Q: The target is the NIL domain-containing protein from Pseudomonadota, possibly one domain of it: MNFKECQEKTKSSIIKVSDKGSTHATFLNKENFSYTVVKFDGCVVKNAIACDWIIEKAGVGRLVVELKGSDVDHAAEQIAAALRFLQEKGLKDLKVAALIICSRYPSIDTKVQRIKQRLARDYRAPVTVKTDGRNLVFDKLLKF
The binder is a nanobody, and each chain is numbered sequentially from its first residue. Starting design: EVQLVESGGGLVQAGGSLRLSCVASGITISNSFMAWYRQPPGNERDWVATIYGSRTSYADSVKGRFTVSRDNAKNTLYLQMNSLEPEDTATYYCWDVSKNIWGQGTLVTVSS

Modelled complex:
């Protein structure tokens, strides 16, 4: 996977992604594994529906990330577009998952479950929805 | 007791070949998400190759030279290393990623 100016390769002990607001996600990397962090919306993909970030842990998995999802259905479409993009690029050699960080918890749990079922069925991608993105463990989100 | 044990490391001249083995005991690695990593002297561990089901993936630095494979009957993971370069000098580890179990490593030294 190589997106040139839209990516950063890093072995930092903490991997961080953020939006313009206060919403962020951090991933613990105590053993300094190699990650590629891709700015997806507004860099790799312009003028089309896209999630905010794609994070690759070298040799392990890819996580498509939507920060500050105010509408869970819209966030689901952003995630689906990113997952389809990975498939179309032939980037299906690693485990794939999705993360949605919401500013507030969704009030309708059945909507969240339906979205999780759809994305698991169509892309074999487990979906995690949280209001707090601090100190995540990347491998656990892949749900092996 | 659960173990992954690497073997097949040693001293080899640049341009040479080596096959590493990783024998699993106490767990079955058939169809597991397995990886090879290496740690060059004085450096952090780097990813080399991954095998998951029928799919394989390689770091750019080894693509075309290294091949990861698995023998389910022998419960063994292999790394075939061809066209070796001095930069390939490292301790090589196998890793069962899904179970988070590491081997102890085998040293490969490539001389010019």
The structures here are predicted, and the verdicts on binding are computed from those predicted interfaces, not measured. First design: F33M with S57K. Does this double variant show enhanced predicted affinity over the incumbent, the starting design?

A: Binder F33, in CDR1, packs on target G59, V60, K95 and F144; binder S57, in CDR2, packs on target D93. The prediction is no, strongly diminished, so the start remains the incumbent. Neither new side chain gets a reliable placement. Methionine lacks phenylalanine's aromatic ring, which may matter, but the two changes came together and the loss can't be assigned to either.

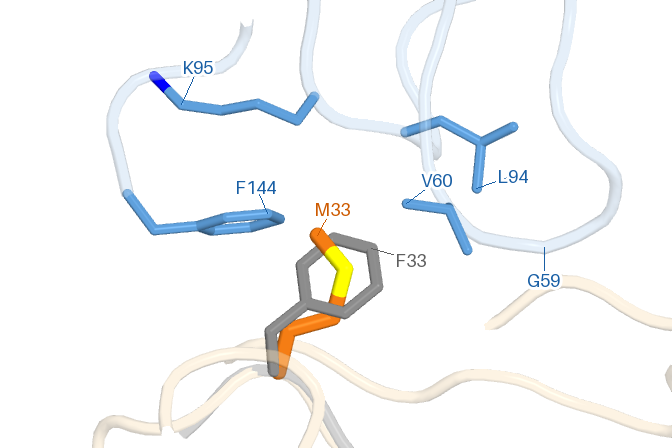
F33M in close-up, laid onto the earlier design's pose, with the old side chain gray, the new one orange and target residues G59, V60, L94, K95 and F144 blue. The close-ups each come from a single predicted structure, whose polar contacts are dashed; a bond that most other predictions lack is treated as absent in the text.

Q: Take F33K alone, at that same CDR1 position against target G59, V60, K95 and F144. If I introduce it, does predicted binding go down?

A: Yes, it drops a long way, and the incumbent stays. The model finds no dependable position for K33. A likely reason is charge: lysine brings a positive group to a patch that includes target K95, also positive, and the greasy V60 and F144.

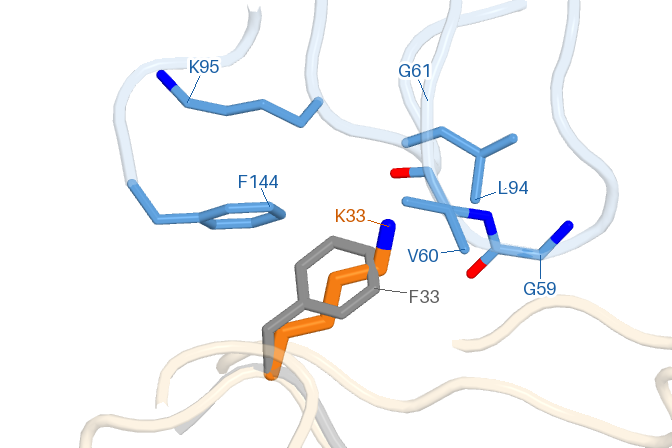
F33K laid onto the earlier design's pose, near target G59, V60, G61, L94, K95 and F144.

Q: Next is F33D with V97T. Binder V97 is in CDR3 and packs on target V60 and F144, two residues that binder F33 also touches. What is the net effect on binding when the incumbent is altered this way?

A: A large net loss in predicted binding; the incumbent is kept. Neither D33 nor T97 is placed with any certainty. Both changes put more polar side chains against V60 and F144, which probably hurts, though this pair can't say which one costs more.

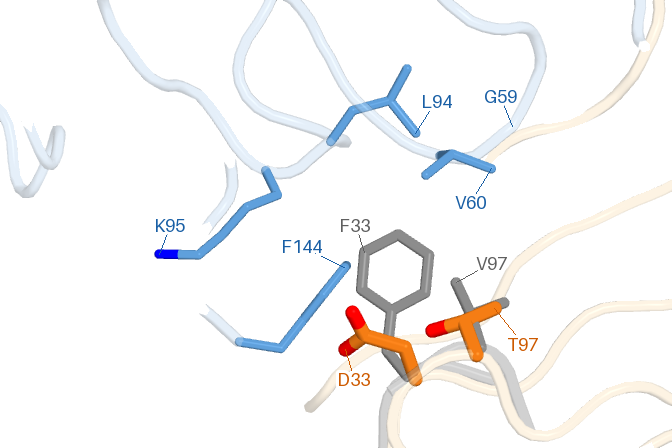
F33D and V97T laid onto the earlier design's pose, with target G59, V60, L94, K95 and F144.

Q: F33E has a negative charge too, but a longer side chain, and it comes alone. It replaces the same phenylalanine contacts with target G59, V60, K95 and F144. Verdict?

A: Detrimental by prediction, and heavily so. The incumbent stands, and E33 has no trustworthy pose. Glutamate could in principle attract target K95, but that doesn't rescue the design; placing a charge beside V60 and F144 may cost more than it returns.

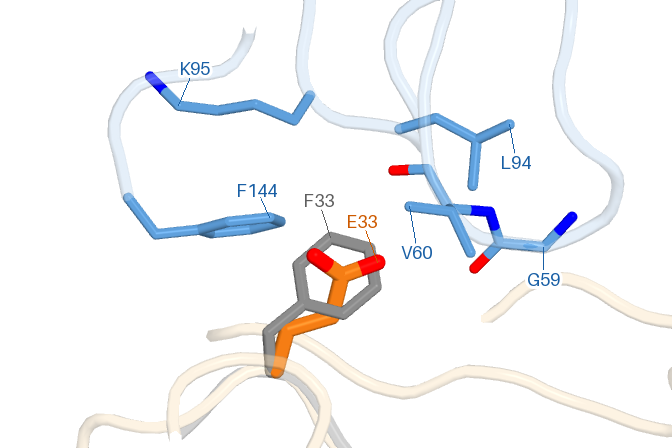
F33E laid onto the earlier design's pose, with target G59, V60, L94, K95 and F144.

Q: Moving to CDR3, S98L swaps a small polar residue that packs on target F144 for a larger greasy one. Is it expected to be affinity-enhancing or affinity-reducing?

A: Expected to be strongly reducing, so S98 stays in the incumbent. L98 is not placed reliably. Leucine's greasy character should suit F144, so its extra bulk is the likelier problem.

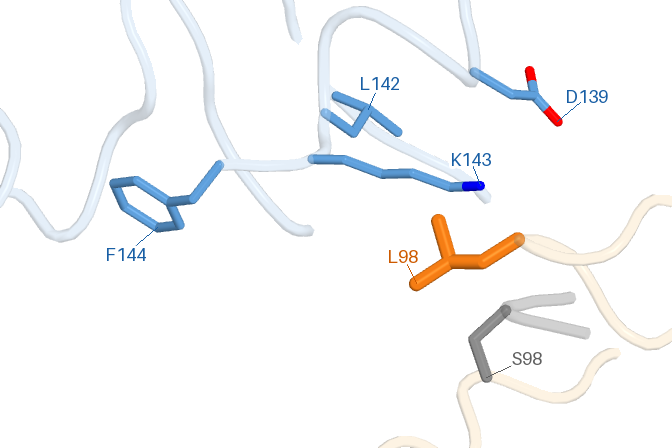
S98L in close-up, with target D139, L142, K143 and F144.

Q: One residue earlier, V97L keeps the side chain greasy but makes it larger. The valine packs on target V60 and F144. Does the variant show enhanced predicted affinity over the incumbent?

A: Yes, enhanced, and V97L is carried forward as the new incumbent. L97 packs on target D139 and F144, giving up V60. Elsewhere, binder Y52 gains packing on F144 and binder W102 gains an H-bond to target E31, while binder F33 and T50 lose packing on G59. Leucine's extra reach is a plausible source of the gain.

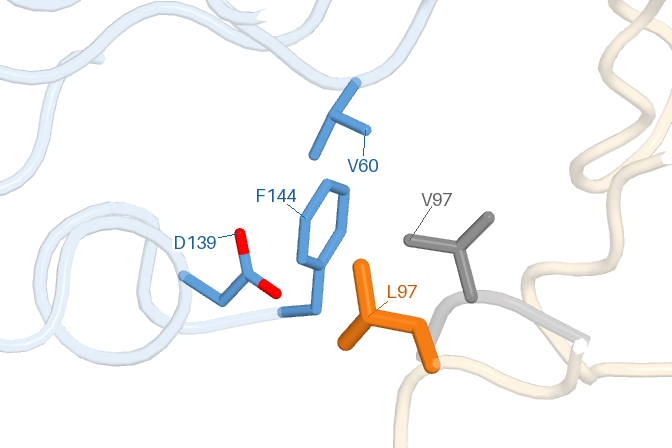
V97L in close-up, with target V60, D139 and F144.

Q: Now F33L with L97I, on that new incumbent. Binder F33 packs on target V60 and F144 here, and binder L97 on D139 and F144. If I introduce both, does predicted binding go down?

A: Yes, by a wide margin, and the incumbent is unchanged. L33 keeps only F144, while I97 packs on V60 and F144. Binder Y52 loses F144 and W102 loses its H-bond to E31, though binder Y37 gains an H-bond to the backbone of A58. Less packing from residue 33 may contribute, but the pair leaves the blame shared.

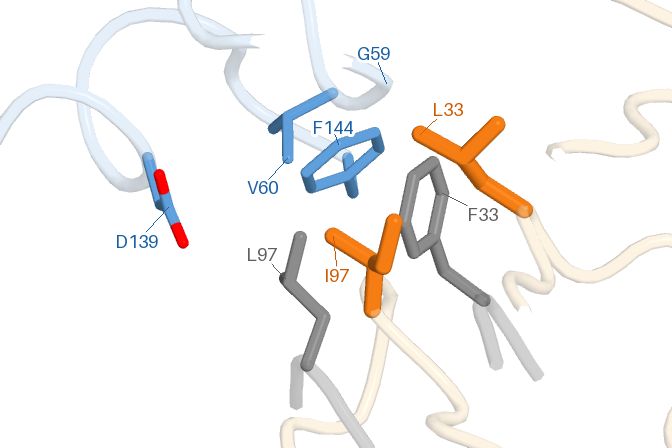
L97I and F33L in close-up, with target G59, V60, D139 and F144.

Q: In CDR2, R55 makes an H-bond to the backbone of target K92. What is the net effect on binding when the incumbent is given R55Y?

A: A large net loss in predicted binding, so R55 stays for now. Y55 has no settled pose. The simplest inference is that losing arginine's H-bond goes uncompensated while the rest of the loop is unchanged.

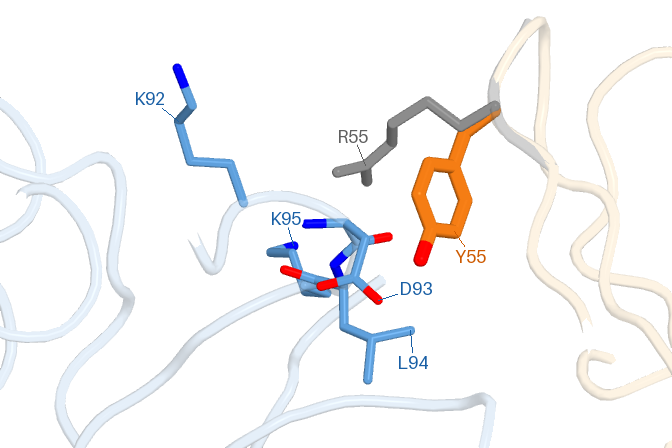
R55Y laid onto the earlier design's pose, with target K92, D93, L94 and K95.

Q: What about R55Y together with Y52N? Y52, also in CDR2, packs on target F144, and R55 still has its H-bond to the K92 backbone. Verdict?

A: Beneficial by prediction, and both changes enter the incumbent. Y55 now packs on target K92 and D93, while N52 only grazes K92, D93 and L94. Binder F33 shifts from V60 to L94 and K95, keeping F144. Since R55Y alone fares badly, the tyrosine seems to depend on its partner; the smaller asparagine may make room for it. Y52N alone is untested.

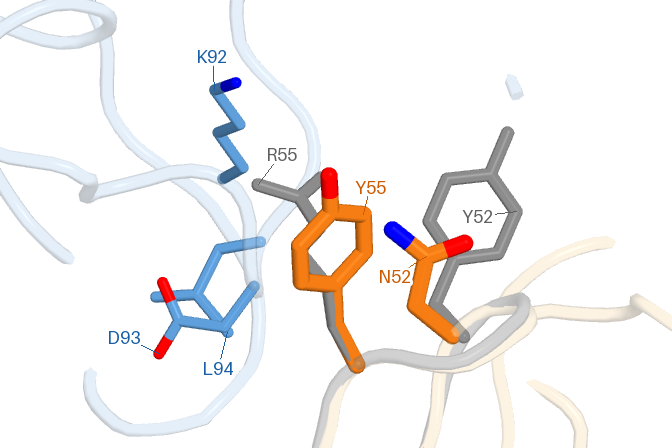
R55Y and Y52N in close-up, with the old binder laid onto the new pose and target K92, D93 and L94 shown.

Q: Back to CDR1 with F33I. In this incumbent the phenylalanine packs on target L94, K95 and F144. Is the change expected to be affinity-enhancing or affinity-reducing?

A: Expected to be strongly reducing; the incumbent keeps F33. I33 isn't placed convincingly. Isoleucine is greasy but has no aromatic ring and is branched close to the backbone, so it may be a poor substitute here.

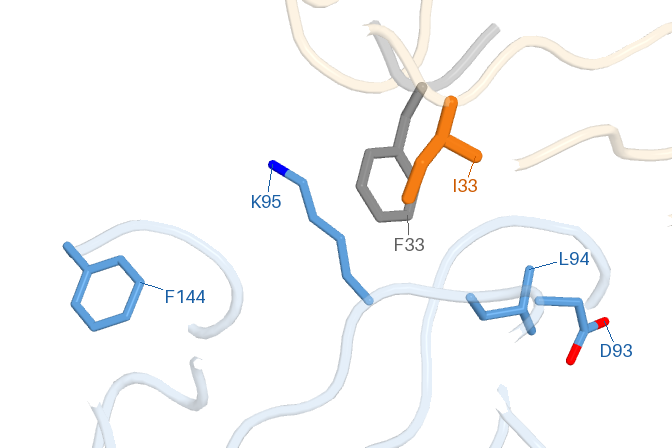
F33I in close-up, with target D93, L94, K95 and F144.

Q: W95K changes a CDR3 tryptophan that packs on target V60. Does this variant show enhanced predicted affinity over the incumbent?

A: No, greatly diminished, and W95 is retained. K95 in the binder finds no reliable place. Exchanging a broad aromatic surface for a charged chain beside a valine is the probable cause.

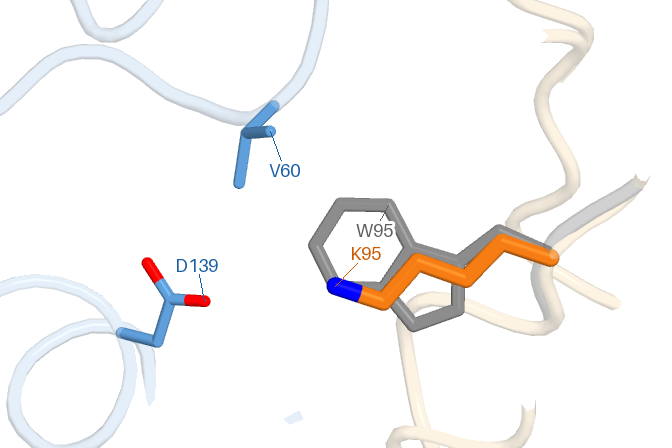
W95K laid onto the earlier design's pose, with target V60 and D139.

Q: Then a milder swap at that position, W95Y, paired with Y55Q. The tryptophan packs on target V60, and Y55 packs on K92 and D93. If I introduce both, does predicted binding go down?

A: Yes, it drops plainly, so the incumbent holds. Q55 only skims K92 and D93, and Y95 makes slight contact with D139 instead of packing on V60. H-bonds from binder Y37 to the A58 backbone and from binder S57 to D93 also disappear. Both replacements offer less aromatic surface, a likely shared weakness, but their separate costs are unknown.

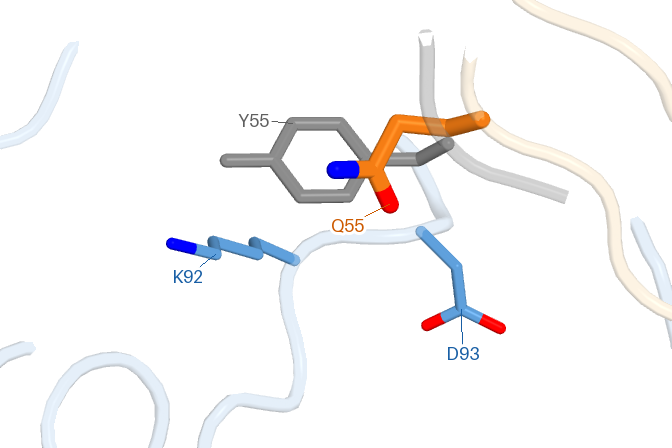
Y55Q in close-up, with target K92 and D93.

Q: L97E tests a charge at the CDR3 position where leucine now packs on target V60 and F144. What is the net effect on binding when the incumbent takes it?

A: A large net loss in predicted binding; L97 stays. E97 has no credible pose. A negative charge is a poor match for two greasy neighbors, which probably accounts for the fall.

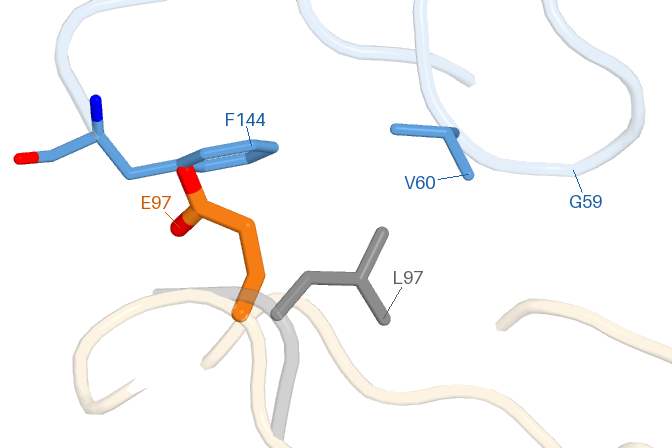
L97E laid onto the earlier design's pose, with target G59, V60 and F144.

Q: T50W with Y55E is another CDR2 pair. T50 makes an H-bond to the backbone of target G59 and packs on G59 and L94; Y55 packs on K92 and D93. Verdict?

A: Strongly detrimental by prediction, leaving the incumbent as it was. Neither W50 nor E55 is placed reliably. Tryptophan may be too bulky where threonine fits, and glutamate would sit near the like-charged D93, but the pair doesn't separate these effects.

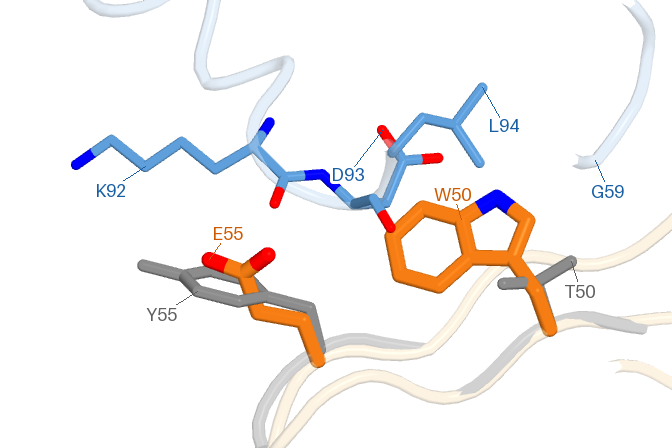
T50W and Y55E laid onto the earlier design's pose, with target G59, K92, D93 and L94.

Q: N52G with L97I removes a side chain that grazes target K92, D93 and L94, and reshapes one that packs on V60 and F144. Is this pair expected to be affinity-enhancing or affinity-reducing?

A: Expected to be strongly reducing, with no change to the incumbent. Both new residues lack a dependable pose. Glycine gives up asparagine's polar side chain and may loosen the loop, while isoleucine carries its bulk differently from leucine; either could be responsible.

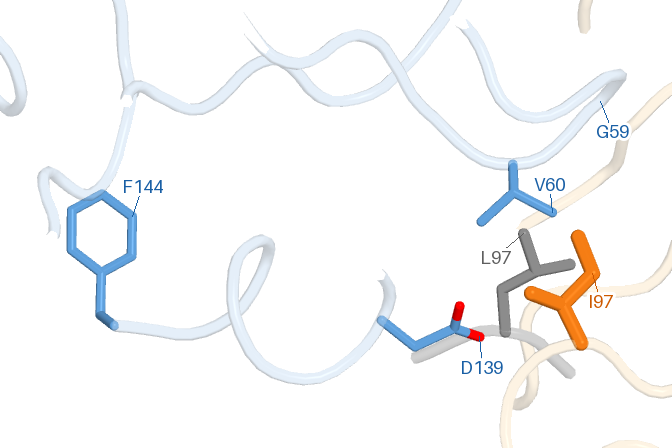
L97I in close-up, with target G59, V60, D139 and F144.

Q: F33A cuts the CDR1 side chain down to a stub, where phenylalanine packs on target L94, K95 and F144. Does it show enhanced predicted affinity over the incumbent?

A: Yes, enhanced, and F33A joins the incumbent. A33 merely brushes F144, so the contacts don't explain the gain: packing is lost and none is seen to replace it. Perhaps a small, uncharged residue avoids a strain that the larger ones create, but that is a guess.

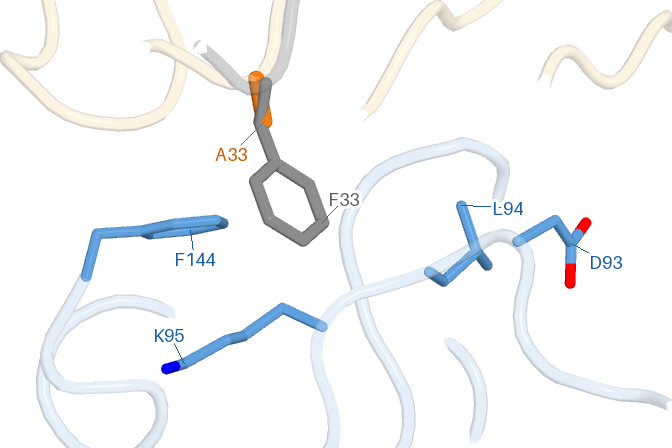
F33A in close-up, with target D93, L94, K95 and F144.

Q: Which design ends up best, and what does it look like?

A: The last incumbent, carrying F33A, Y52N, R55Y and V97L, is predicted to bind far better than the start: EVQLVESGGGLVQAGGSLRLSCVASGITISNSAMAWYRQPPGNERDWVATINGSYTSYADSVKGRFTVSRDNAKNTLYLQMNSLEPEDTATYYCWDLSKNIWGQGTLVTVSS

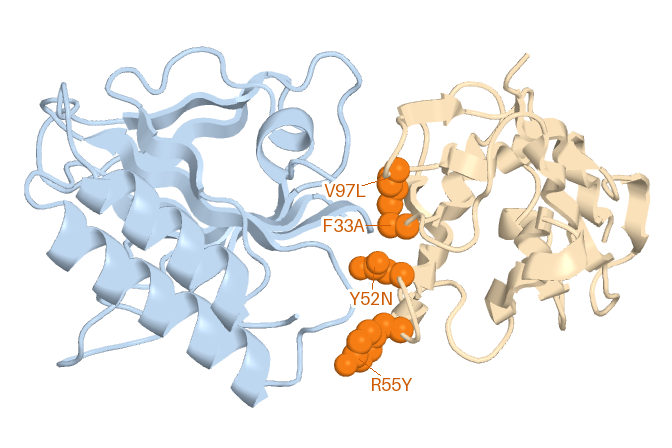
The whole final complex, with the target pale blue, the binder pale orange and the side chains that differ from the start shown as orange spheres.

Q: So what does this target want from a binder?

A: The predictions favor a greasy CDR3 contact with target V60 and F144. Leucine at 97 serves best; glutamate fails there alone, and isoleucine fails twice, though each time with a partner. W95 packs on target F33 and V60, and lysine is a poor replacement. S98 should stay small, since leucine fails there.

In CDR2, they favor Y55 across target K92 and D93, but only with N52 beside it, whose side chain makes an H-bond to the D93 backbone in the final model. T50 and S57, which hold G59 and D93 through H-bonds, look worth keeping, although their replacements were tested only in pairs.

At 33, the predictions favor alanine. Lysine, glutamate and isoleucine each fail alone, while aspartate, methionine and leucine fail in company, so charge is best avoided and greasiness alone is no guarantee.

The framework adds a salt bridge from D46 to target K11 and packing from W47 on A58 and G59. Neither residue was varied, so leaving them alone is the cautious choice.